Biochemist: The target is a TnsD family Tn7-like transposition protein from Pseudomonas.

Target sequence: MKCHEKPGYQLLYRHDREWLADYVSAHPFIRLRPELVDWDARDLALAQDLLVARDQILSTQSKPQKITRAALCRKIAHSYDFLRRPHKFPMSILLMKDMLESEHDYQIRKIYWAVRHYLPPEKSAVSVVYRLAGIRVPHVTMNEVLHILSTA

Starting minibinder sequence: SEDEDYIDYEGAKDEPMSKELLKKVVKAVKEGDAEKLKELVEEFFEIIREKKLFGKESINQLFILIDVKEAAEESGDGLDDVLDELIEENK

This is the structural model for those sequences.
Amino acid sequence: MKCHEKPGYQLLYRHDREWLADYVSAHPFIRLRPELVDWDARDLALAQDLLVARDQILSTQSKPQKITRAALCRKIAHSYDFLRRPHKFPMSILLMKDMLESEHDYQIRKIYWAVRHYLPPEKSAVSVVYRLAGIRVPHVTMNEVLHILSTA
Amino acid sequence: SEDEDYIDYEGAKDEPMSKELLKKVVKAVKEGDAEKLKELVEEFFEIIREKKLFGKESINQLFILIDVKEAAEESGDGLDDVLDELIEENK
């Protein structure tokens, strides 16, 4: 299936800038709305909320929660707005993408939590550590687990 | 204009993903069909828009479904856990 691009209306900045200004001034269907949404301010506010949400997820003392879109968006208001109008929230979309955890990094956080919480012996089998951390499909290697056990 | 479509989340409706759509999602994950998952995301997004399901629970399910699609497209990392979350949200 092919997406059809809309016909391009090119902005002609040299000669046609003056024409465009005159056209806008002369045409009554063009409205000034003083209550128009300041999308840049909304984008900044959403980006700030995302930082707070991430910090809340990372700072919990309980079992770690993965940083996913759903986890972040549960903690912010108006989350549907940036799905509906992504071009209005370019900073927040890029920031959210950078915040998302890989499964490997999430499992690393779970293993550190499990070791600190359960205090398993340094000689524990790696499979015991995975079970304490609630890991069903490992994305953290045995060597990484052994390292965490030796340094925790 | 687009500015007039402000959504009032306080009074918005919720409806869980249909069992039929959820079954399609589970099947697409088992088959590794990331392109089908993209189609299912768009299908659910359209249902939300058409029925005005802008409540936090419906929107949360859309975000979880997007996370499922992204995990399937990139490497399958954490796909089982995200899919389990979606299924639990629909019990």

Structural biologist: All structures and binding effects here are computed predictions, not experimental measurements.

Biochemist: What does Y6L do to the binder?

Structural biologist: Y6L is predicted to impair binding. In the starting design, this loop tyrosine rests against target R42. With leucine, no reliable complex emerges, so I can only infer that a flat ring suits the arginine better than a branched chain.

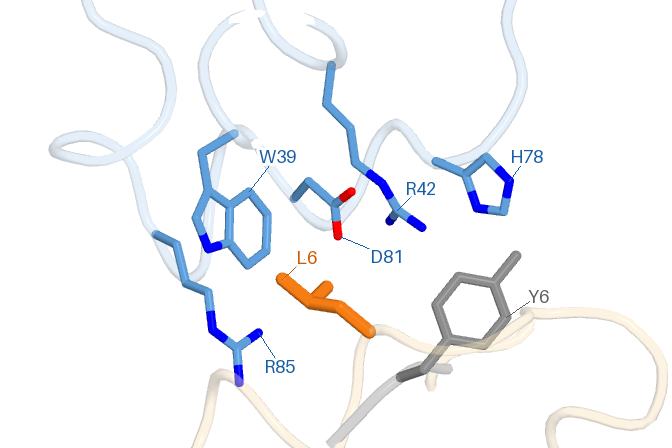
Y6L near target W39, R42 and H78, with the old side chain gray, the new one orange and target residues blue. The close-ups each come from a single predicted structure, whose polar contacts are dashed; only those that persist from model to model count as bonds in the text.

Biochemist: How about Y9T+I59W?

Structural biologist: The pair is predicted to diminish binding. Binder loop residue Y9 touches target H78 and Y80 and hydrogen-bonds to the backbone of target D81, while I59, in binder helix 3, meets Y80 too. The mutant cannot be placed confidently. Threonine may be too short, or tryptophan too bulky.

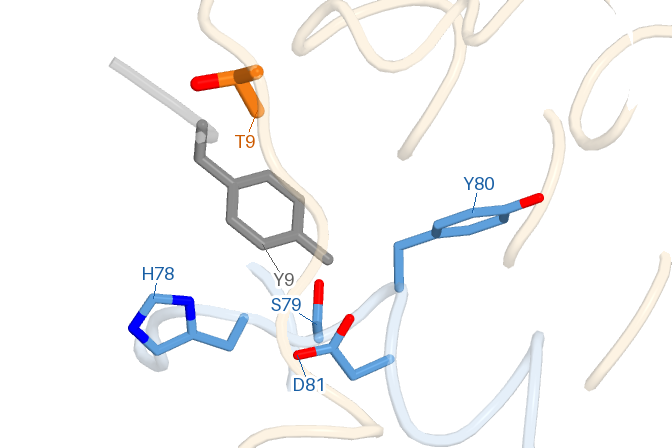
Y9T, overlaid on the earlier pose, with target H78, Y80 and D81.

Biochemist: And D5K+E70N?

Structural biologist: These are predicted to impair binding severely. Binder D5, in a loop, and E70, in helix 3, form salt bridges with target R85 and R69 respectively. The mutant's placement is uncertain, but removing two acids and adding a lysine plausibly suits this arginine-rich surface poorly.

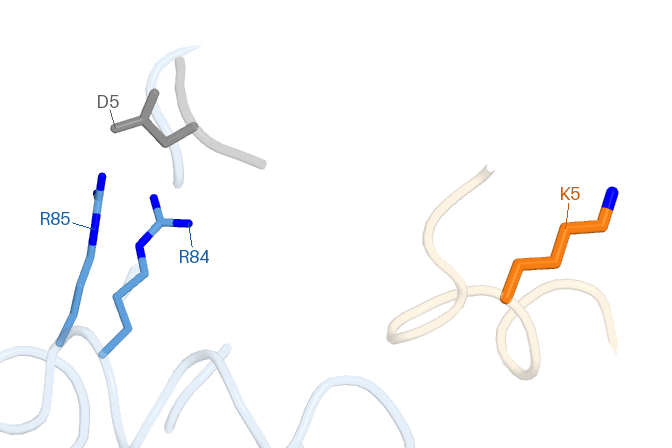
D5K, overlaid on the earlier pose, with target R84 and R85.

Biochemist: What happens with I64Y+G76R?

Structural biologist: This mutant is predicted to improve binding greatly and becomes the running best. In binder helix 3, I64 only grazes the target, whereas Y64 lies against target R74, a favorable partner for an aromatic ring. Binder loop position 76 gains contact with target K66 despite their like charges. The pose also shifts, bringing binder F63 against target R74 and binder D67 into a salt bridge with it. Neither mutation can take sole credit.

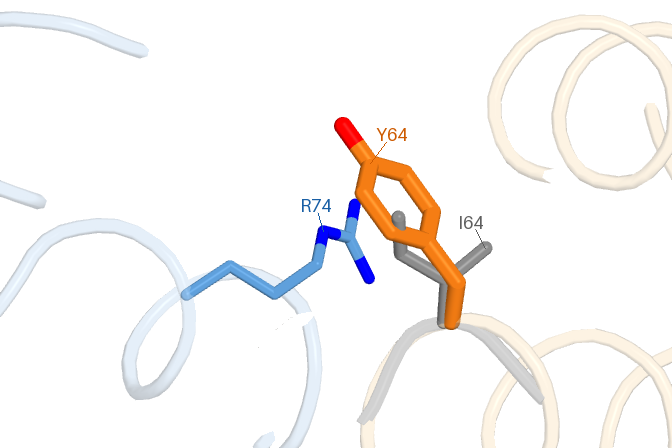
I64Y beside target R74, with the old binder overlaid on the new pose.

Biochemist: On that background, what does F54G do?

Structural biologist: It is predicted to diminish binding sharply. The binder's loop phenylalanine sits against target Y80, and with glycine there is no dependable pose. Losing the ring and loosening the backbone could both contribute.

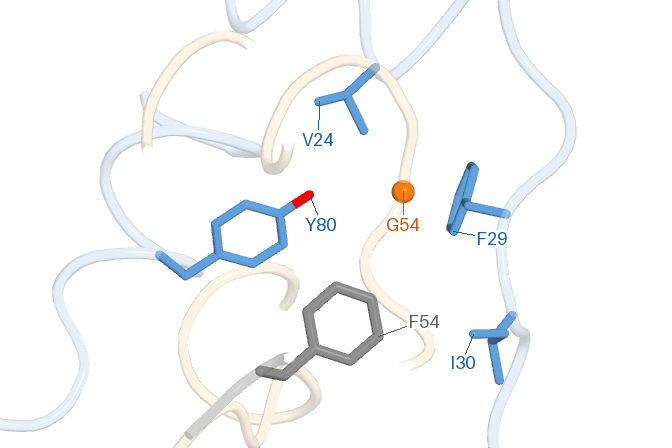
F54G, overlaid on the earlier pose, with target F29, I30 and Y80.

Biochemist: And F45D?

Structural biologist: F45D is predicted to boost binding strongly, so it joins the running best. This position in binder helix 2 still touches target Y80, but aspartate adds a hydrogen bond to it. Binder L62 also reaches Y80, while binder D5 and I7 lose contacts with target R84 and binder R49 approaches that like charge. My inference is that the tyrosine benefits from a polar partner among its hydrophobic neighbors.

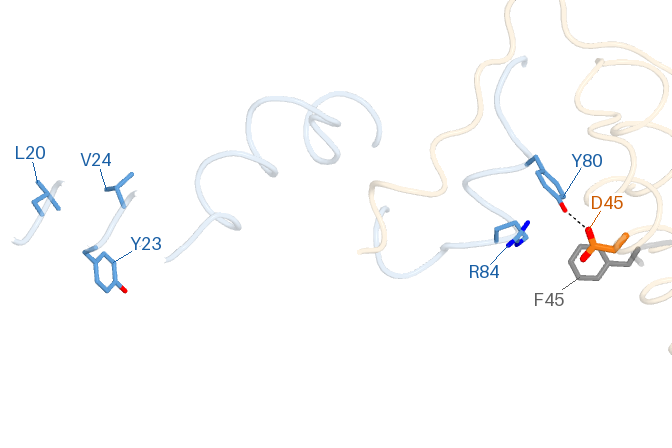
F45D with target Y23, Y80 and R84.

Biochemist: What about V26I+F63L?

Structural biologist: Together they are predicted to impair binding heavily, leaving no trustworthy pose. V26, in binder helix 1, has no lasting target contact, but F63, in helix 3, nestles among target A70, C73, R74, S79 and L83. Leucine may fill that site poorly, though an effect of V26I on the binder's fold cannot be excluded.

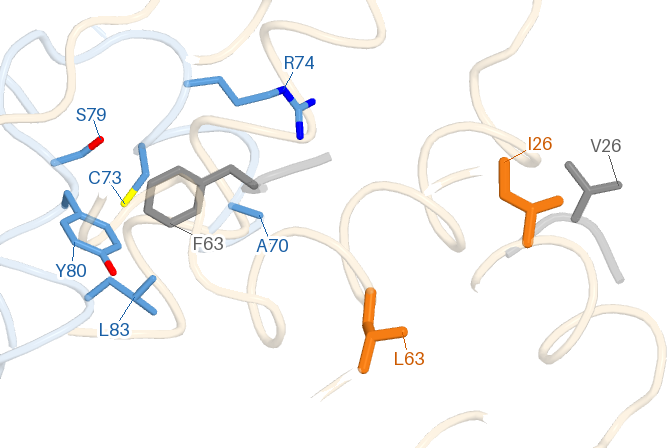
V26I+F63L, overlaid on the earlier pose, with target A70, C73, R74, S79 and L83.

Biochemist: How does I66L fare?

Structural biologist: It is predicted to diminish binding. Isoleucine here in binder helix 3 touches target A70 and L83; leucine keeps only L83. Although binder L62 gains contact with target L83, isoleucine's branching seems to fit better.

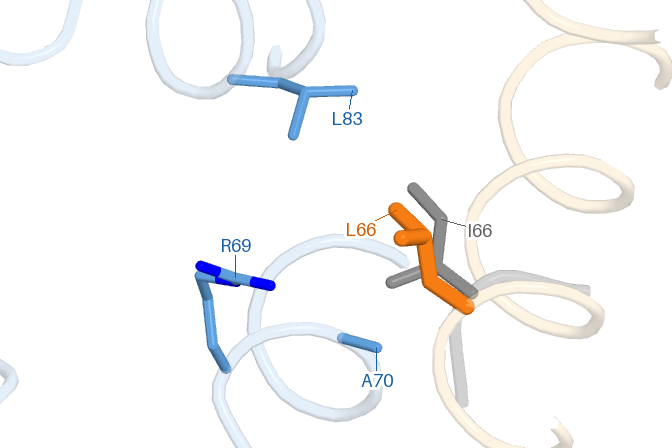
I66L with target R69, A70 and L83.

Biochemist: What does F63Y do?

Structural biologist: Predicted binding is essentially unchanged, and the running best keeps F63. Tyrosine retains the ring's contacts and adds hydrogen bonds to the backbone and side chain of target S79. Those may merely repay the cost of taking a hydroxyl out of water.

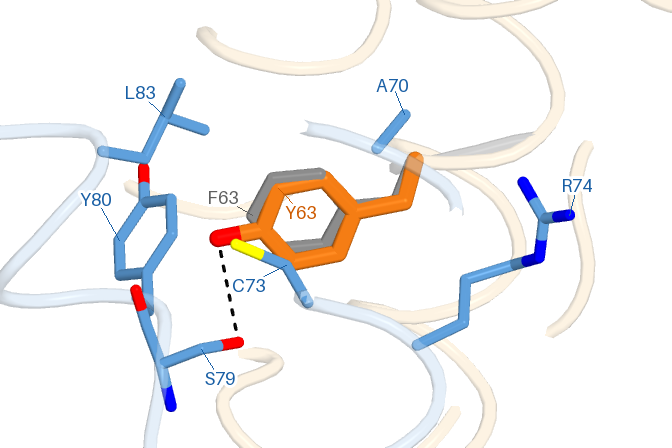
F63Y with target A70, C73, R74, S79 and L83.

Biochemist: And D77S+G78D?

Structural biologist: This pair of loop mutations is predicted to improve binding and is carried forward. Binder D77 forms a salt bridge with target K110 but sits near the like charge of target E103. Serine hydrogen-bonds to both through its side chain and backbone. Binder D78 rests on target Y106, where glycine has no stable contact. Moving the acid along may relieve repulsion while adding contact, but the contributions aren't separated.

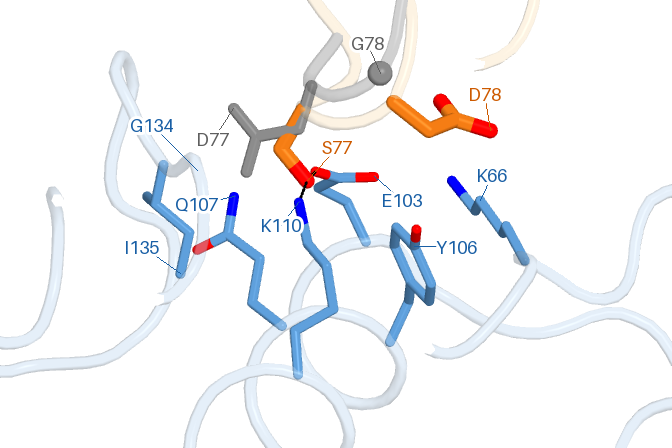
D77S+G78D with target E103, Y106 and K110.

Biochemist: From there, what about D78I?

Structural biologist: D78I is predicted to impair binding severely. Isoleucine meets target E103 instead of Y106, the pose shifts, and binder Y6 and Y9 lose contacts with target V37 and D81 respectively. The aspartate may help position the whole binder.

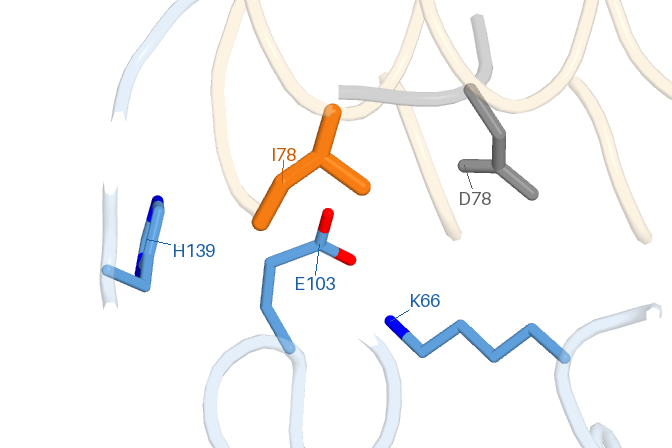
D78I with target K66, E103 and H139, the old binder overlaid on the new pose.

Biochemist: What comes of D5T+E70K?

Structural biologist: The mutant is predicted to diminish binding greatly. Binder D5 now only brushes target R85, and threonine makes no lasting contact. E70K removes the salt bridge to target R69, and the binder shifts. The charge reversal is the likelier culprit, though it isn't tested alone.

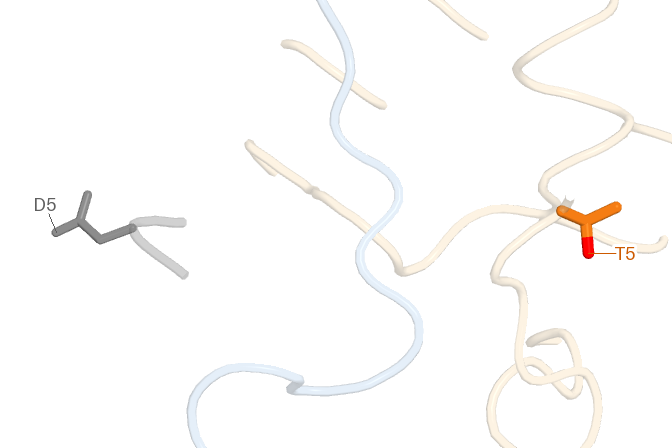
D5T, with the old binder overlaid on the new pose and no target residue close enough to draw.

Biochemist: And N60S+D78L?

Structural biologist: These are predicted to impair binding sharply. N60, in binder helix 3, lies against target R74, and binder D78 against target Y106. No convincing complex emerges for the mutant, and disturbing either contact could be responsible.

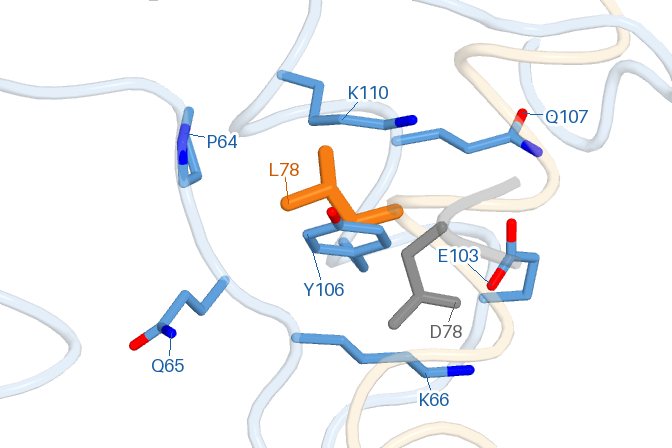
D78L, overlaid on the earlier pose, with target K66, E103 and Y106.

Biochemist: How about S77V+D80Y?

Structural biologist: That combination is predicted to diminish binding heavily, with the pose left uncertain. Valine lacks the hydroxyl that binder S77 offers target E103 and K110. Tyrosine cannot replace the salt bridge from D80, in binder helix 4, to target R136. Either loss might matter.

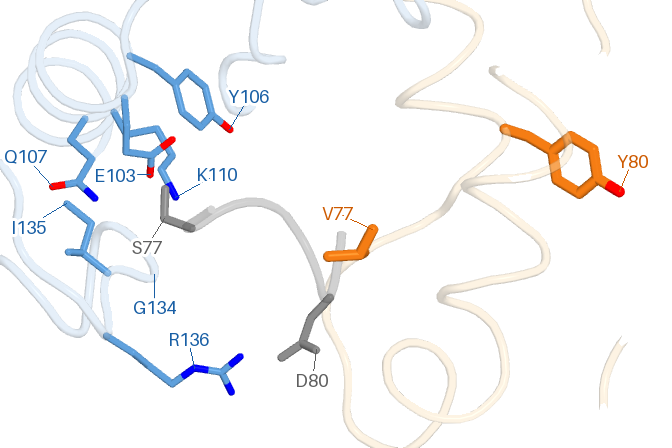
S77V+D80Y, overlaid on the earlier pose, with target E103, K110 and R136.

Biochemist: What does N60A do?

Structural biologist: By itself, N60A is predicted to impair binding greatly. The mutant has no reliable placement, but alanine is probably too short to preserve asparagine's contact with target R74. That also fits the earlier mutant carrying serine here.

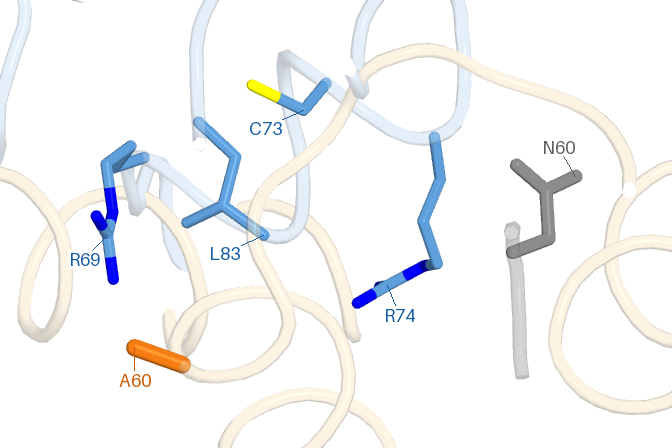
N60A, overlaid on the earlier pose, with target C73 and R74.

Biochemist: And Y9F?

Structural biologist: Y9F is predicted to diminish binding sharply. Binder Y9 touches target H78 and D81, hydrogen-bonding to the latter's backbone and side chain. Phenylalanine holds no steady contact, the pose shifts, and binder K56 loses its hydrogen bond to the backbone of target R74. Since only a hydroxyl is removed, that group probably anchors the loop.

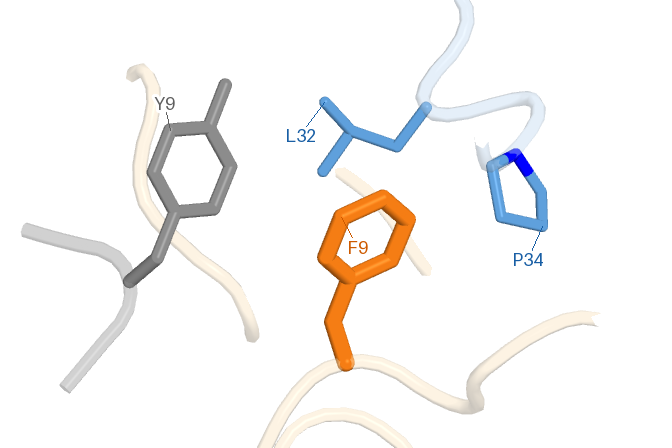
Y9F with target L32 and P34, the old binder overlaid on the new pose.

Biochemist: What happens with E2R+D78Q?

Structural biologist: The two are predicted to impair binding severely. Binder loop position 2 has no persistent target contact either way. Binder Q78 keeps target Y106 and adds K66, but binder S77 loses its backbone hydrogen bond to target K110. Both mutations make the binder less negative, which may be costly against this basic surface.

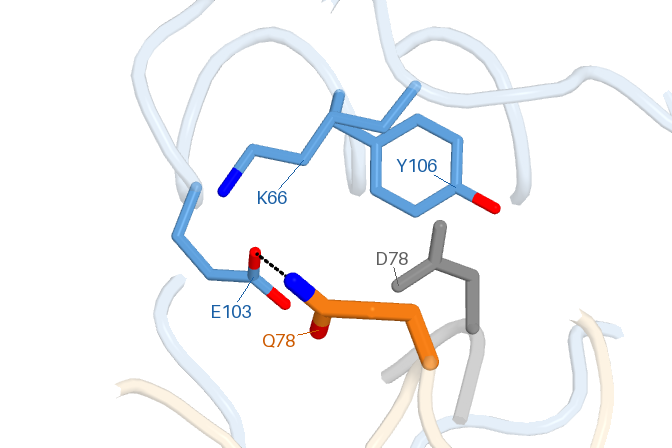
D78Q with target K66, E103 and Y106.

Biochemist: How does I59L fare?

Structural biologist: It is predicted to leave binding about the same, so I59 stays. Both side chains lean on target Y80, suggesting that either similarly sized hydrophobic residue serves. Elsewhere, binder Y9 trades a hydrogen bond to target D81 for contacts with target Y80, and binder D3 gains a salt bridge to target K88.

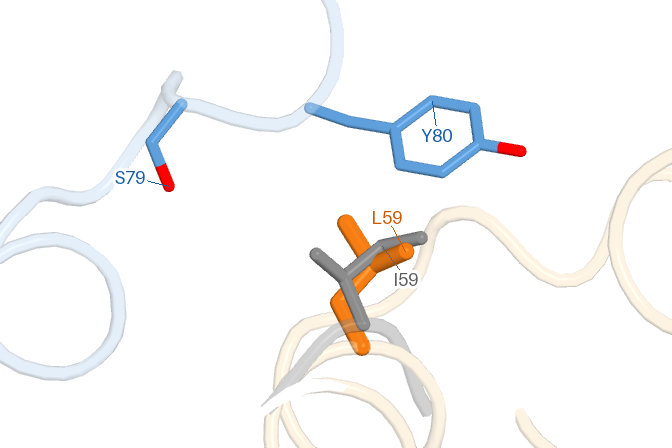
I59L with target S79 and Y80.

Biochemist: Which design is best overall?

Structural biologist: The one carrying F45D+I64Y+G76R+D77S+G78D. Together these are predicted to improve binding greatly over the start, with a confidently modelled interface.

Final sequence: SEDEDYIDYEGAKDEPMSKELLKKVVKAVKEGDAEKLKELVEEFDEIIREKKLFGKESINQLFYLIDVKEAAEESRSDLDDVLDELIEENK

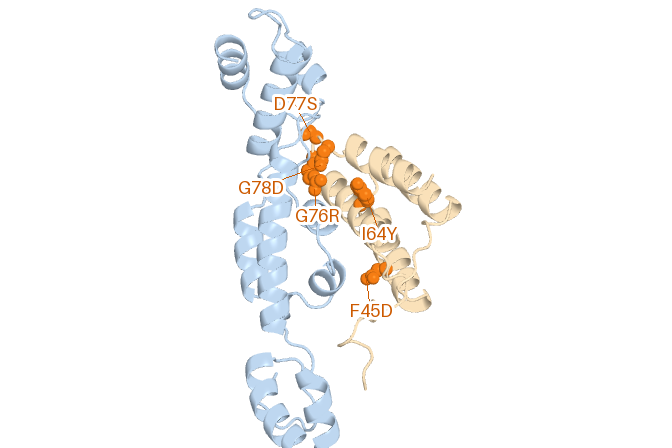
The whole final complex, with the target pale blue, the binder pale orange and side chains that differ from the start as orange spheres.

Biochemist: So what does this target want from a binder?

Structural biologist: The predictions favor an aromatic ring at binder position 63, either phenylalanine or tyrosine, among target A70, C73, R74, S79 and L83, with isoleucine beside it at binder 66. Around target Y80, they favor binder F54, isoleucine or leucine at 59, and a hydrogen-bonding aspartate at 45. Binder N60 is preferred against target R74, and binder Y9, with its hydroxyl, against target D81.

They also favor acids facing the target's basic residues, as with binder D67, E70 and D80 opposite target R74, R69 and R136, although those acids are not tested singly. Binder Y64 with R76 is supported as a pair, as is S77 with D78, which sets small polar side chains against target E103, Y106 and K110.

The changes to avoid in the binder are shrinking 54 or 60, removing the hydroxyl at 9, and putting leucine at 6 or 66. Every mutant that replaces D78 or E70, or removes the ring at 63, is also predicted to bind much more weakly. Extra hydrogen bonds alone are no guarantee of better predicted binding.